# Substitutions in a minibinder against a putative spermidine/putrescine transport ATP-binding protein

The target is a putative spermidine/putrescine transport system ATP-binding protein from Hyphomicrobiales.

Target sequence: MNASQDKAVQVDSVCRRYGDVMAVDDVSFEVGHGEFVSLLGPSGCGKTTTLRMIAGFIMASDGTIRVNGRDVTYLPPEKREVGFVFQNYALWPHMTVAENVAFGLKLRKRDRAFIARKIEESLGVTGLSGYEDRLPRQLSGGQQQRVALARALAL

Starting binder sequence: RPARAYLLEVERGGETHTALFPVPASEAGPAVFLRIAERLFESEDWEATSAEARRLVEELRRR

In silico complex, binder last:
Amino acid sequence: MNASQDKAVQVDSVCRRYGDVMAVDDVSFEVGHGEFVSLLGPSGCGKTTTLRMIAGFIMASDGTIRVNGRDVTYLPPEKREVGFVFQNYALWPHMTVAENVAFGLKLRKRDRAFIARKIEESLGVTGLSGYEDRLPRQLSGGQQQRVALARALAL
Amino acid sequence: RPARAYLLEVERGGETHTALFPVPASEAGPAVFLRIAERLFESEDWEATSAEARRLVEELRRR
């Protein structure tokens, strides 16, 4: 029986503590392939903290997180096979579109040819070919959103 | 076939909305992700847009 391998994401009894404050308290859920899940609750109930723990930007204090059946609880973000996108993450205003898209790849020290290819591919998919040298202030709000999406796709 | 799980945060009307959905690792995956993400980022009706997104993700899985 391989039912657990049919889930894309599994969160099992996950907690996050900041000193004496329990920001996330014993959260469990699963996301199957072909499913779309929205975490519900008021501001401050731990929705964003939970998402960031799945992505690896915040480490869980307890519990287990699996992606495609693999335990990723202690893996860094780039090893988890997840893409995380904030709508409210500002683009770097002094960096071009290409530089914004390449930011995470440069932090991971990818070679120049790989970065150039990923920039071209992700800008192509998001309809931003030819905008490589533009700054965020030269873009519409919709185009700025597409740069943020291209940045997530490039990783 | 492993899927890539996408995690989105969208702030609307003082509330943070979240979405988590897997997309198959195929050539069609990035295009579906882009369509869903753009609709969610621009949505004035999270519930209706989430329902549409759910249908797209389910349809993609069947293929």

Every structure and binding outcome here comes from prediction, and none has been measured.

## Ala3Lys

The first candidate changes binder Ala3, on the first strand, whose backbone hydrogen-bonds to target Asn68. Compared with the parent, meaning the best design so far, Ala3Lys is predicted to hurt binding. No reliable complex emerges, so we can only guess that a long, charged side chain fits poorly here. The starting design remains the parent.

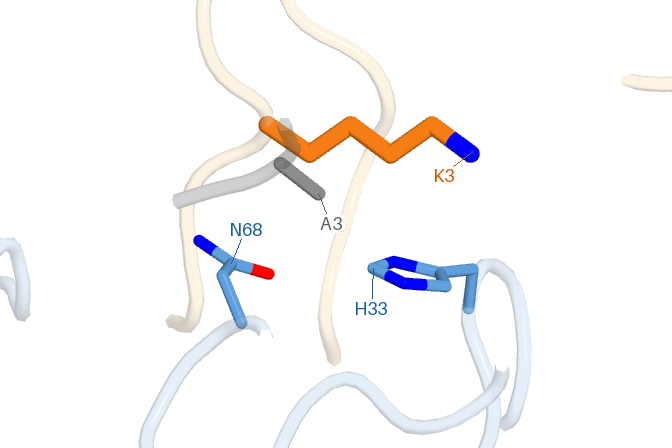
Ala3Lys near target His33 and Asn68, with the old side chain gray, the new one orange and target residues blue. Dashes in these pictures mark polar contacts in a single prediction; only those that persist from model to model count as bonds in the text.

## Ala19Val and Pro30Ala

Binder Ala19, on the second strand, rests on target Phe36, while Pro30, in the first helix, grazes target Val125 and Leu153. If both substitutions are applied, predicted binding rises sharply.

Val19 reaches target Ser38 as well as Phe36, and Ala30 only brushes Leu153. Valine suits a strand and offers the aromatic ring more nonpolar surface, though either substitution could account for the gain. This candidate becomes the parent.

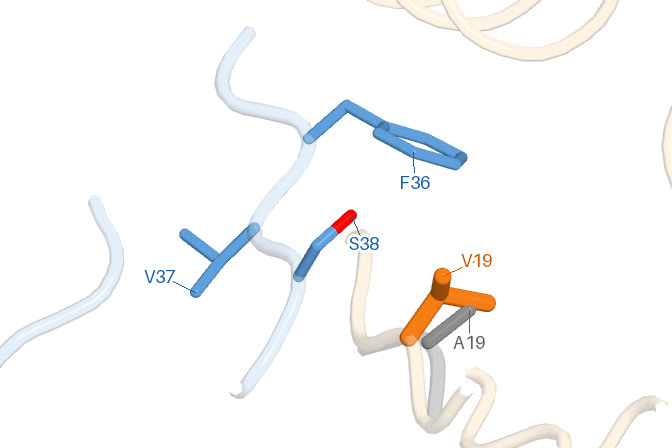
Ala19Val beside target Phe36, Val37 and Ser38.

## Val19Thr

The binder's new Val19 lies against target Phe36 and Ser38. The predicted outcome of Val19Thr is a large loss, with no dependable binding pose. Threonine has nearly valine's shape but trades a methyl for a hydroxyl, which suggests that this site needs nonpolar character. Valine stays.

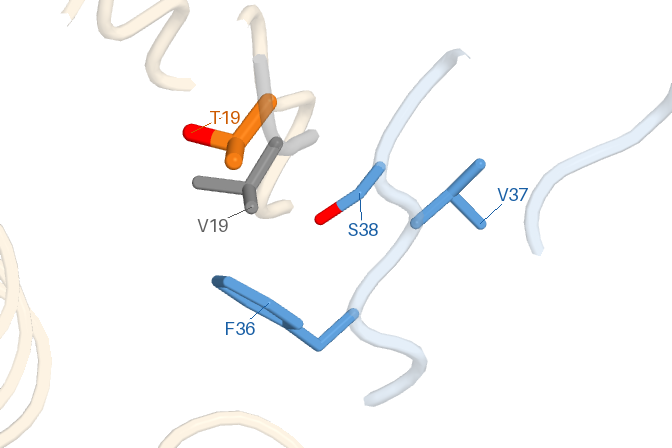
Val19Thr beside target Phe36, Val37 and Ser38.

## Thr16Leu

Consider Thr16Leu, at a second-strand binder residue that hydrogen-bonds to target Gln87. Relative to the parent, predicted affinity is lowered. Leucine still touches Gln87, but its side chain cannot hydrogen-bond, and packing against a polar amide is probably a poor replacement. Threonine is retained.

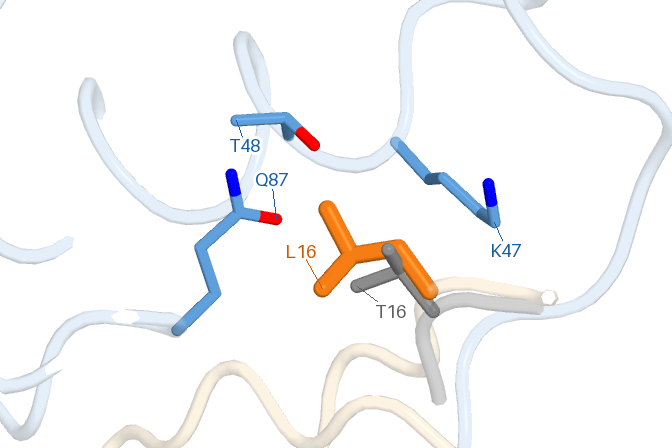
Thr16Leu with target Lys47, Thr48 and Gln87.

## Leu20Phe and Leu40Phe

Binder Leu20 pairs its backbone with target Val37 and sits among Val9, Val31 and Ile54. Binder Leu40, in the first helix, touches target Phe36. With phenylalanine at both positions, computed affinity falls far below the parent's.

Both rings keep the old contacts, and Phe20 adds target Leu51, but binder Leu7 loses target Ile54 and Val82. The ring at 20 may crowd its neighbor, although Leu40Phe could also contribute. Both leucines stay.

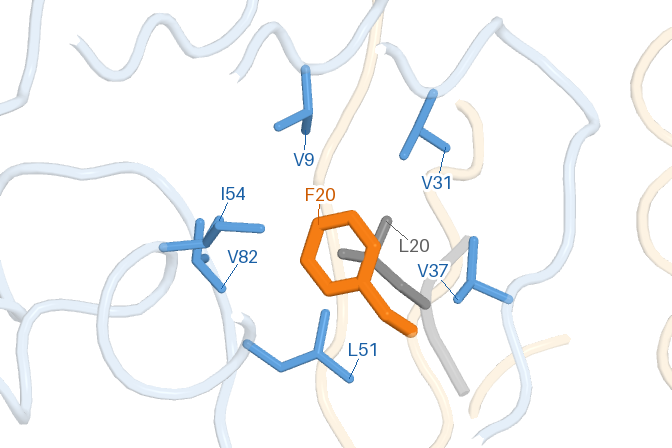
Leu20Phe among target Val9, Val31, Val37, Leu51, Ile54 and Val82.

## Phe21Tyr

Binder Phe21, on the second strand, lies against target Phe36. What is modeled here is Phe21Tyr, and it appears to impair binding severely. Tyrosine keeps that contact, while binder Val19 loses target Ser38. The added hydroxyl may be hard to accommodate in a snug, nonpolar spot, but the contacts do not explain so large a drop. The parent stands.

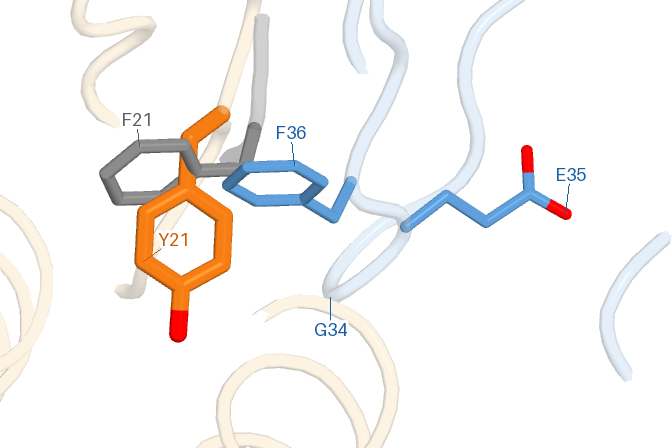
Phe21Tyr near target Gly34, Glu35 and Phe36.

## Val19Glu and Arg61Asn

Binder Val19 contacts target Phe36 and Ser38. Binder Arg61, in the second helix, touches target His33 and Gly34 and hydrogen-bonds to the His33 backbone. Evaluated together, Val19Glu and Arg61Asn are predicted to hurt binding badly.

The complex cannot be placed with confidence. A charge at 19 plausibly offends the same nonpolar site that disfavors threonine, but the share due to Arg61Asn is unknown. Neither is kept.

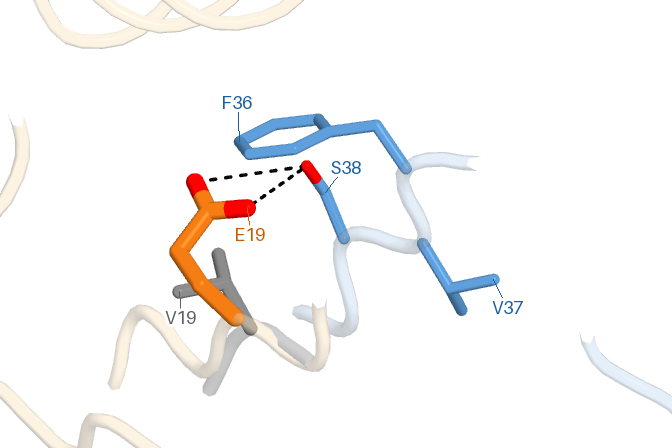
Val19Glu beside target Phe36, Val37 and Ser38.

## Pro22Ala and Ser50Asp

Binder Pro22, on the second strand, touches target Ala8 and Val31, and Ser50, in the second helix, touches target Phe36. If Pro22Ala and Ser50Asp are applied, binding is expected to go up.

Ala22 makes backbone hydrogen bonds with target Gly34 and Glu35. Unlike proline, alanine has a backbone NH to donate, which may extend the strand pairing. Asp50 stays on Phe36 and gains a hydrogen bond to target Ser38. Either could supply the benefit, and both enter the new parent.

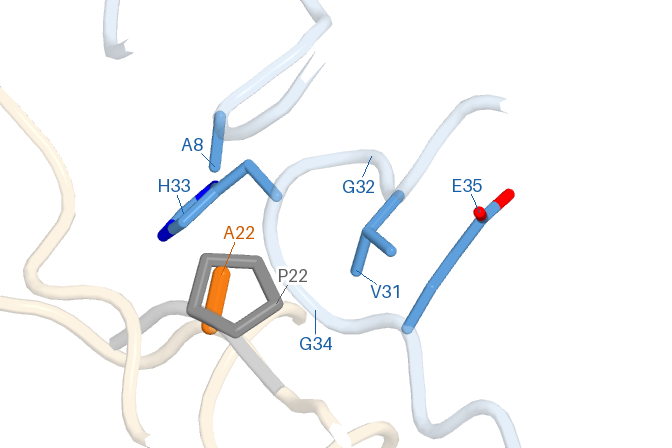
Pro22Ala with target Ala8, Val31, Gly32, His33, Gly34 and Glu35.

## Leu8Tyr

Binder Leu8, on the first strand, has only glancing contact with target Leu51 and Val85. The modeled outcome of Leu8Tyr is a heavy loss, and no credible pose results. Such light contacts do not explain this, though a bulky ring might disturb the binder's own packing. Leucine stays.

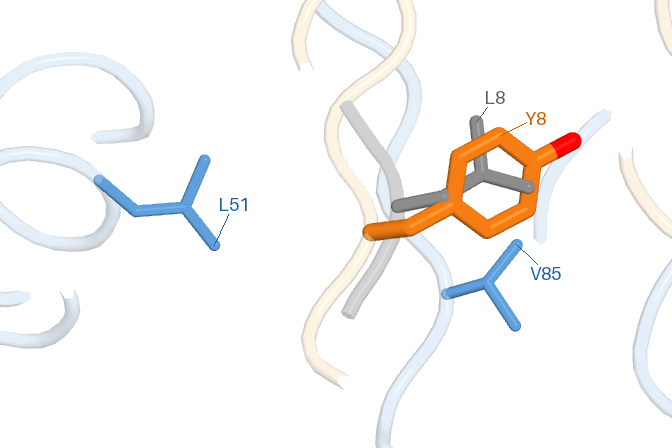
Leu8Tyr near target Leu51 and Val85.

## Phe21Trp and Glu38Asp

Consider enlarging binder Phe21, on target Phe36, to tryptophan while shortening first-helix Glu38, which forms a salt bridge with target Arg146, to aspartate. Predicted affinity is greatly lowered.

There is no trustworthy complex to inspect. Together with the tyrosine result, this hints that position 21 has little spare room, but aspartate's shorter reach may also matter. The parent is unchanged.

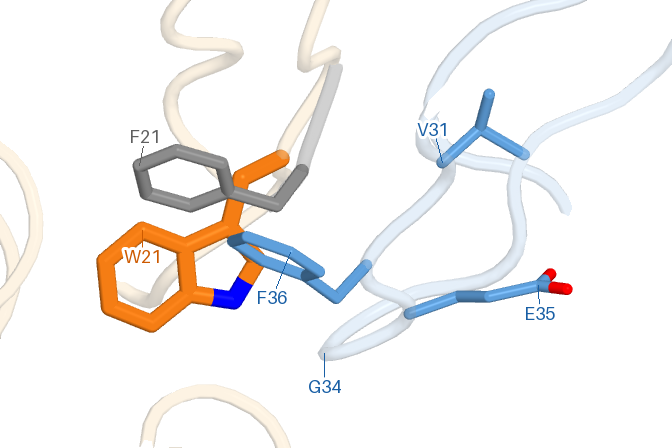
Phe21Trp with target Val31, Gly34, Glu35 and Phe36.

## Leu7Ile and Ile36Tyr

Binder Leu7, on the first strand, pairs its backbone with target Gly83 and Val85 and nestles against Leu51, Ile54, Val82 and Phe84. Binder Ile36, in the first helix, skims target Phe36. For the variant with both substitutions, predicted affinity decreases steeply.

Ile7 keeps the pairing and reaches target Ala55, but loses Leu51 and Phe84, while Tyr36 settles onto target Phe36. Branching nearer the backbone may fill the pocket less well, though the tyrosine could share the blame. Both are dropped.

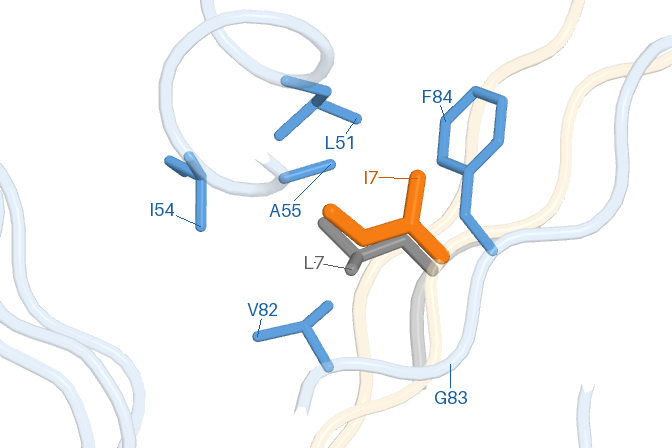
Leu7Ile among target Leu51, Ile54, Ala55, Val82, Gly83 and Phe84.

## Arg4Ile and Leu34Trp

Binder Arg4, on the first strand, hydrogen-bonds to the backbone of target Leu155. Binder Leu34, in the first helix, meets target Val125, Leu149 and Leu153. Modeling Arg4Ile with Leu34Trp indicates much weaker binding.

Ile4 loses the hydrogen bond and only brushes target Glu81 and Gly83. Trp34 keeps Leu149 but trades Val125 and Leu153 for Thr126. A lost polar anchor and an oversized ring are both plausible causes. The parent stands.

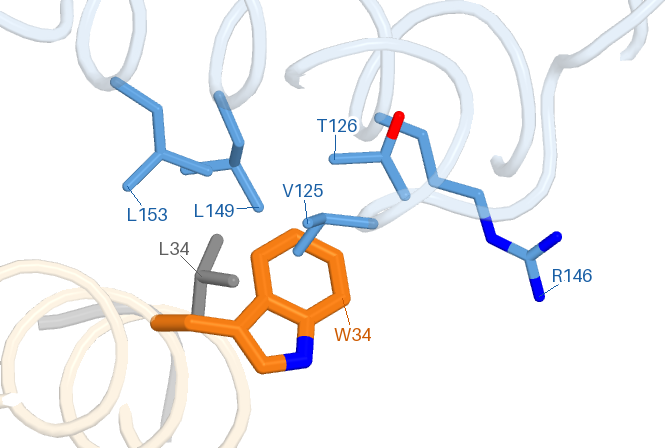
Leu34Trp with target Val125, Thr126, Arg146, Leu149 and Leu153.

## Leu7Arg and Glu9Ile

Binder Leu7 occupies the nonpolar pocket around target Leu51 and Phe84. On the same strand, Glu9 forms a salt bridge with target Arg52, hydrogen-bonds to Thr48, touches Phe86 and pairs with the Val85 backbone. When evaluated, Leu7Arg with Glu9Ile is predicted to damage binding severely.

No convincing pose is found. The pair puts a charge at a greasy site and removes one that has a partner, and either might be enough. Neither carries forward.

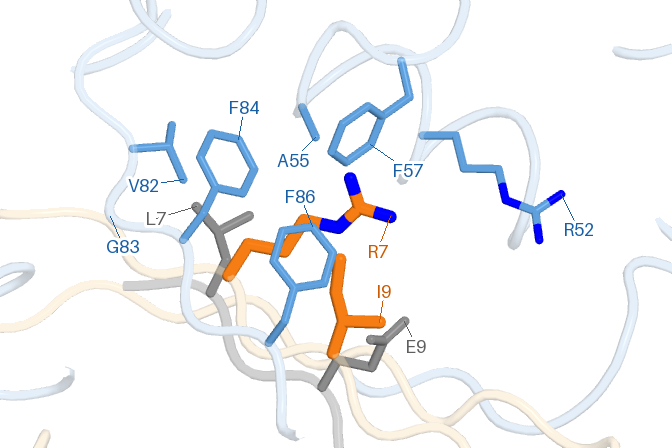
Leu7Arg and Glu9Ile with target Arg52, Ala55, Phe57, Val82, Gly83, Phe84 and Phe86.

## Thr18Ala and Phe41Arg

Binder Thr18, on the second strand, pairs with target Leu39 and packs against it, Lys47 and Leu51. Binder Phe41, in the first helix, contacts target Val85, Tyr89 and Gln145. If both are replaced, predicted binding goes far down.

Ala18 keeps the backbone pairing but packs only against Leu51. Arg41 hydrogen-bonds to Gln145 yet gives up Val85 and Tyr89, and the salt bridge from binder Glu38 disappears. The new bond apparently cannot repay these losses, so the parent stays.

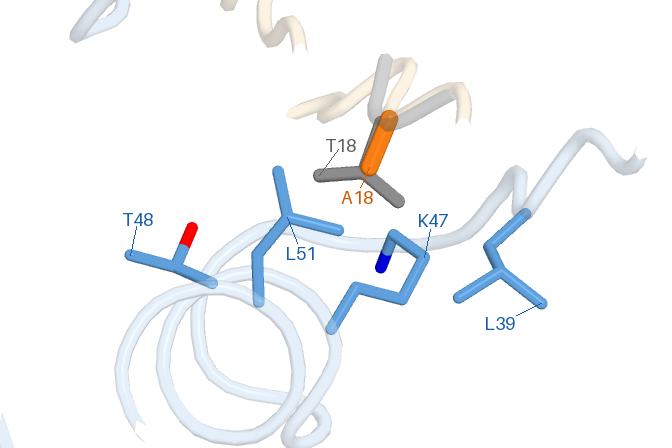
Thr18Ala with target Leu39, Lys47, Thr48 and Leu51.

## Glu9Met and Leu20Gly

Binder Glu9 engages target Arg52 and Thr48, while Leu20 now lies among target Phe29, Val31, Leu39 and Leu51. The computed outcome of Glu9Met with Leu20Gly is a major loss.

Met9 rests on Thr48 and Leu51 without the salt bridge, and Gly20 retains only its pairing with target Val37. Backbone bonds survive at both positions, suggesting that they cannot stand in for well-matched side chains. Both substitutions are discarded.

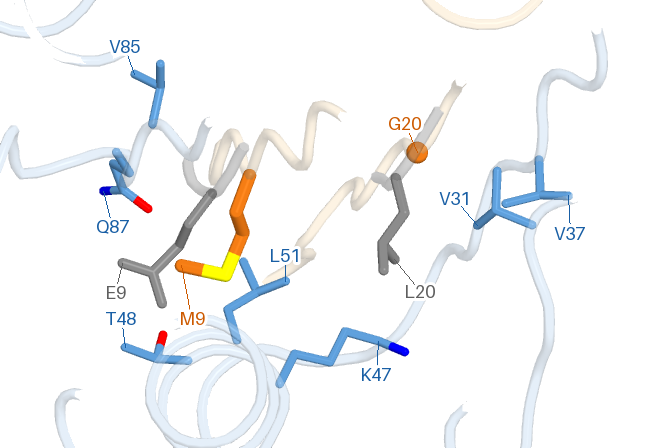
Glu9Met and Leu20Gly with target Val31, Val37, Lys47, Thr48, Leu51, Val85 and Gln87.

## Arg4Glu and Leu34Val

Consider reversing the charge of binder Arg4, which bonds to the target Leu155 backbone, and shortening Leu34, which covers target Val125, Leu149 and Leu153. Expected affinity is sharply lowered.

Glu4 finds no lasting partner, and Val34 hardly reaches the patch. Valine may be too small where tryptophan was too large, but both candidates also lose Arg4, so the effects cannot be separated. The parent is retained.

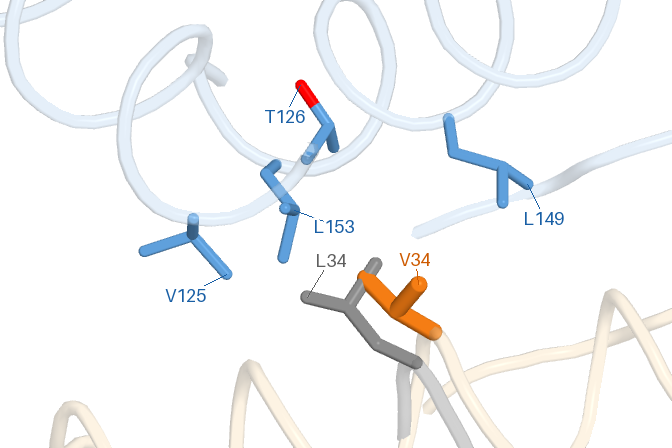
Leu34Val facing target Val125, Thr126, Leu149 and Leu153.

## Ala3Ser

In the current parent, binder Ala3 touches target His33 and keeps its backbone bond to Asn68. For the Ala3Ser variant, predicted affinity increases.

Serine preserves both contacts and adds a hydrogen bond to His33. A small hydroxyl seems to suit a site where lysine does not. The gain comes even though binder Glu38 loses its salt bridge to target Arg146. This candidate becomes the parent.

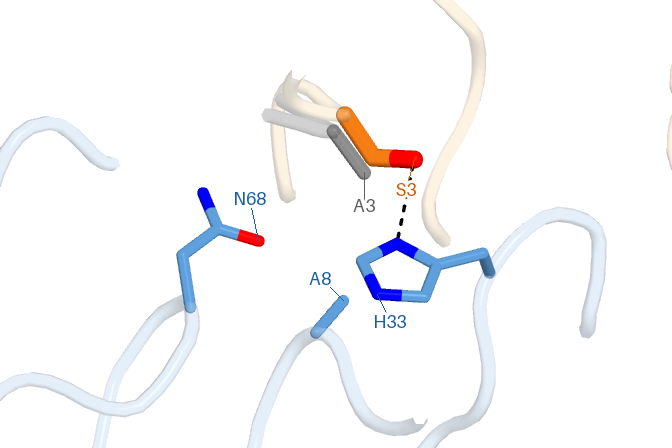
Ala3Ser with target Ala8, His33 and Asn68.

## Leu7Tyr and Thr18Phe

Binder Leu7 contacts target Leu51, Ile54, Ala55, Val82 and Phe84, and Thr18 contacts target Leu39, Lys47 and Leu51. This candidate models an aromatic ring at each position, and it appears to impair binding greatly.

Tyr7 gains target Phe86 but leaves Ile54, Ala55 and Val82, while Phe18 adds Cys45 and Thr48. Binder Glu9 loses its hydrogen bond to target Thr48, and binder Leu20 loses target Leu39 and Leu51. The rings probably crowd their neighbors, though neither is tested alone. The parent stands.

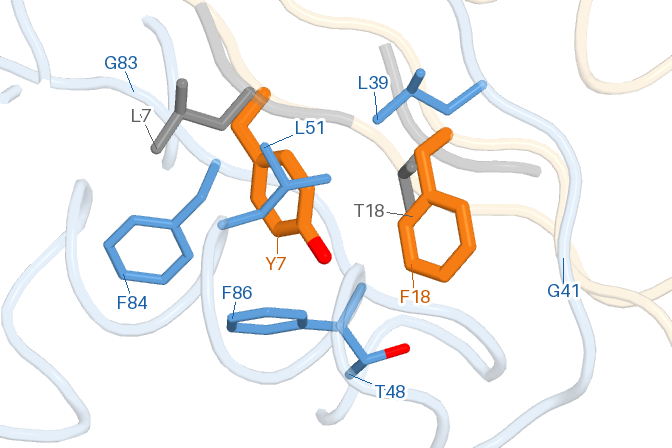
Leu7Tyr and Thr18Phe with target Leu39, Gly41, Thr48, Leu51, Gly83, Phe84 and Phe86.

## The resulting design

The best design carries Ala3Ser, Ala19Val, Pro22Ala, Pro30Ala and Ser50Asp. It is predicted to bind far better than the start, with a confidently modeled interface.

Final binder sequence: RPSRAYLLEVERGGETHTVLFAVPASEAGAAVFLRIAERLFESEDWEATDAEARRLVEELRRR

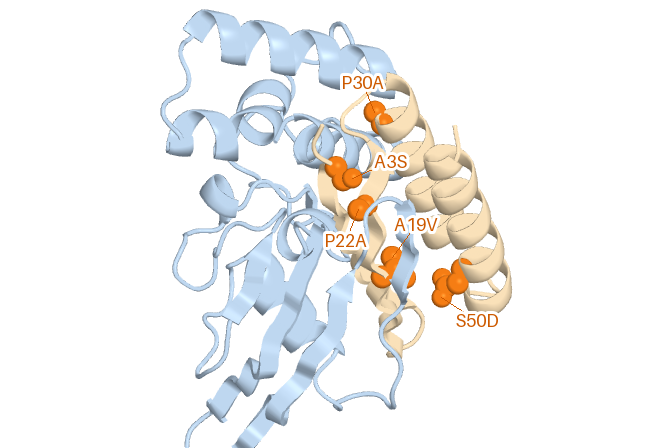
The final complex, with the target pale blue, the binder pale orange and side chains that differ from the start as orange spheres.

## What this target wants from a binder

The predictions favor a binder that pairs strands with the target in two places: binder residues 5, 7 and 9 with target Gly83 and Val85, and binder residues 18, 20 and 22 with target Leu39, Val37, Glu35 and Gly34.

Around target Leu51, they favor leucines at binder positions 7 and 20 and a compact threonine at 18. Against target Phe36, they favor nonpolar Val19 and Phe21, where even an added hydroxyl is costly. Binder Phe33, Leu34 and Phe41 cover further, largely nonpolar surface around target Val85 and Leu149.

Polar side chains are favored where they have a partner: binder Ser3 with target His33, Arg4 with the Leu155 backbone, Glu9 with Arg52 and Thr48, and Asp50 with Ser38. Threonine also outperforms leucine at binder position 16.

The predictions argue against lysine at 3, polar groups at 19, larger rings at 8 and 21, and reshaping or charging the leucines at 7, 20 and 34. The evidence for 3, 8, 16, 19 and 21 includes single substitutions and is the firmest. The other positions were changed only in pairs or not at all, so their preferences remain tentative.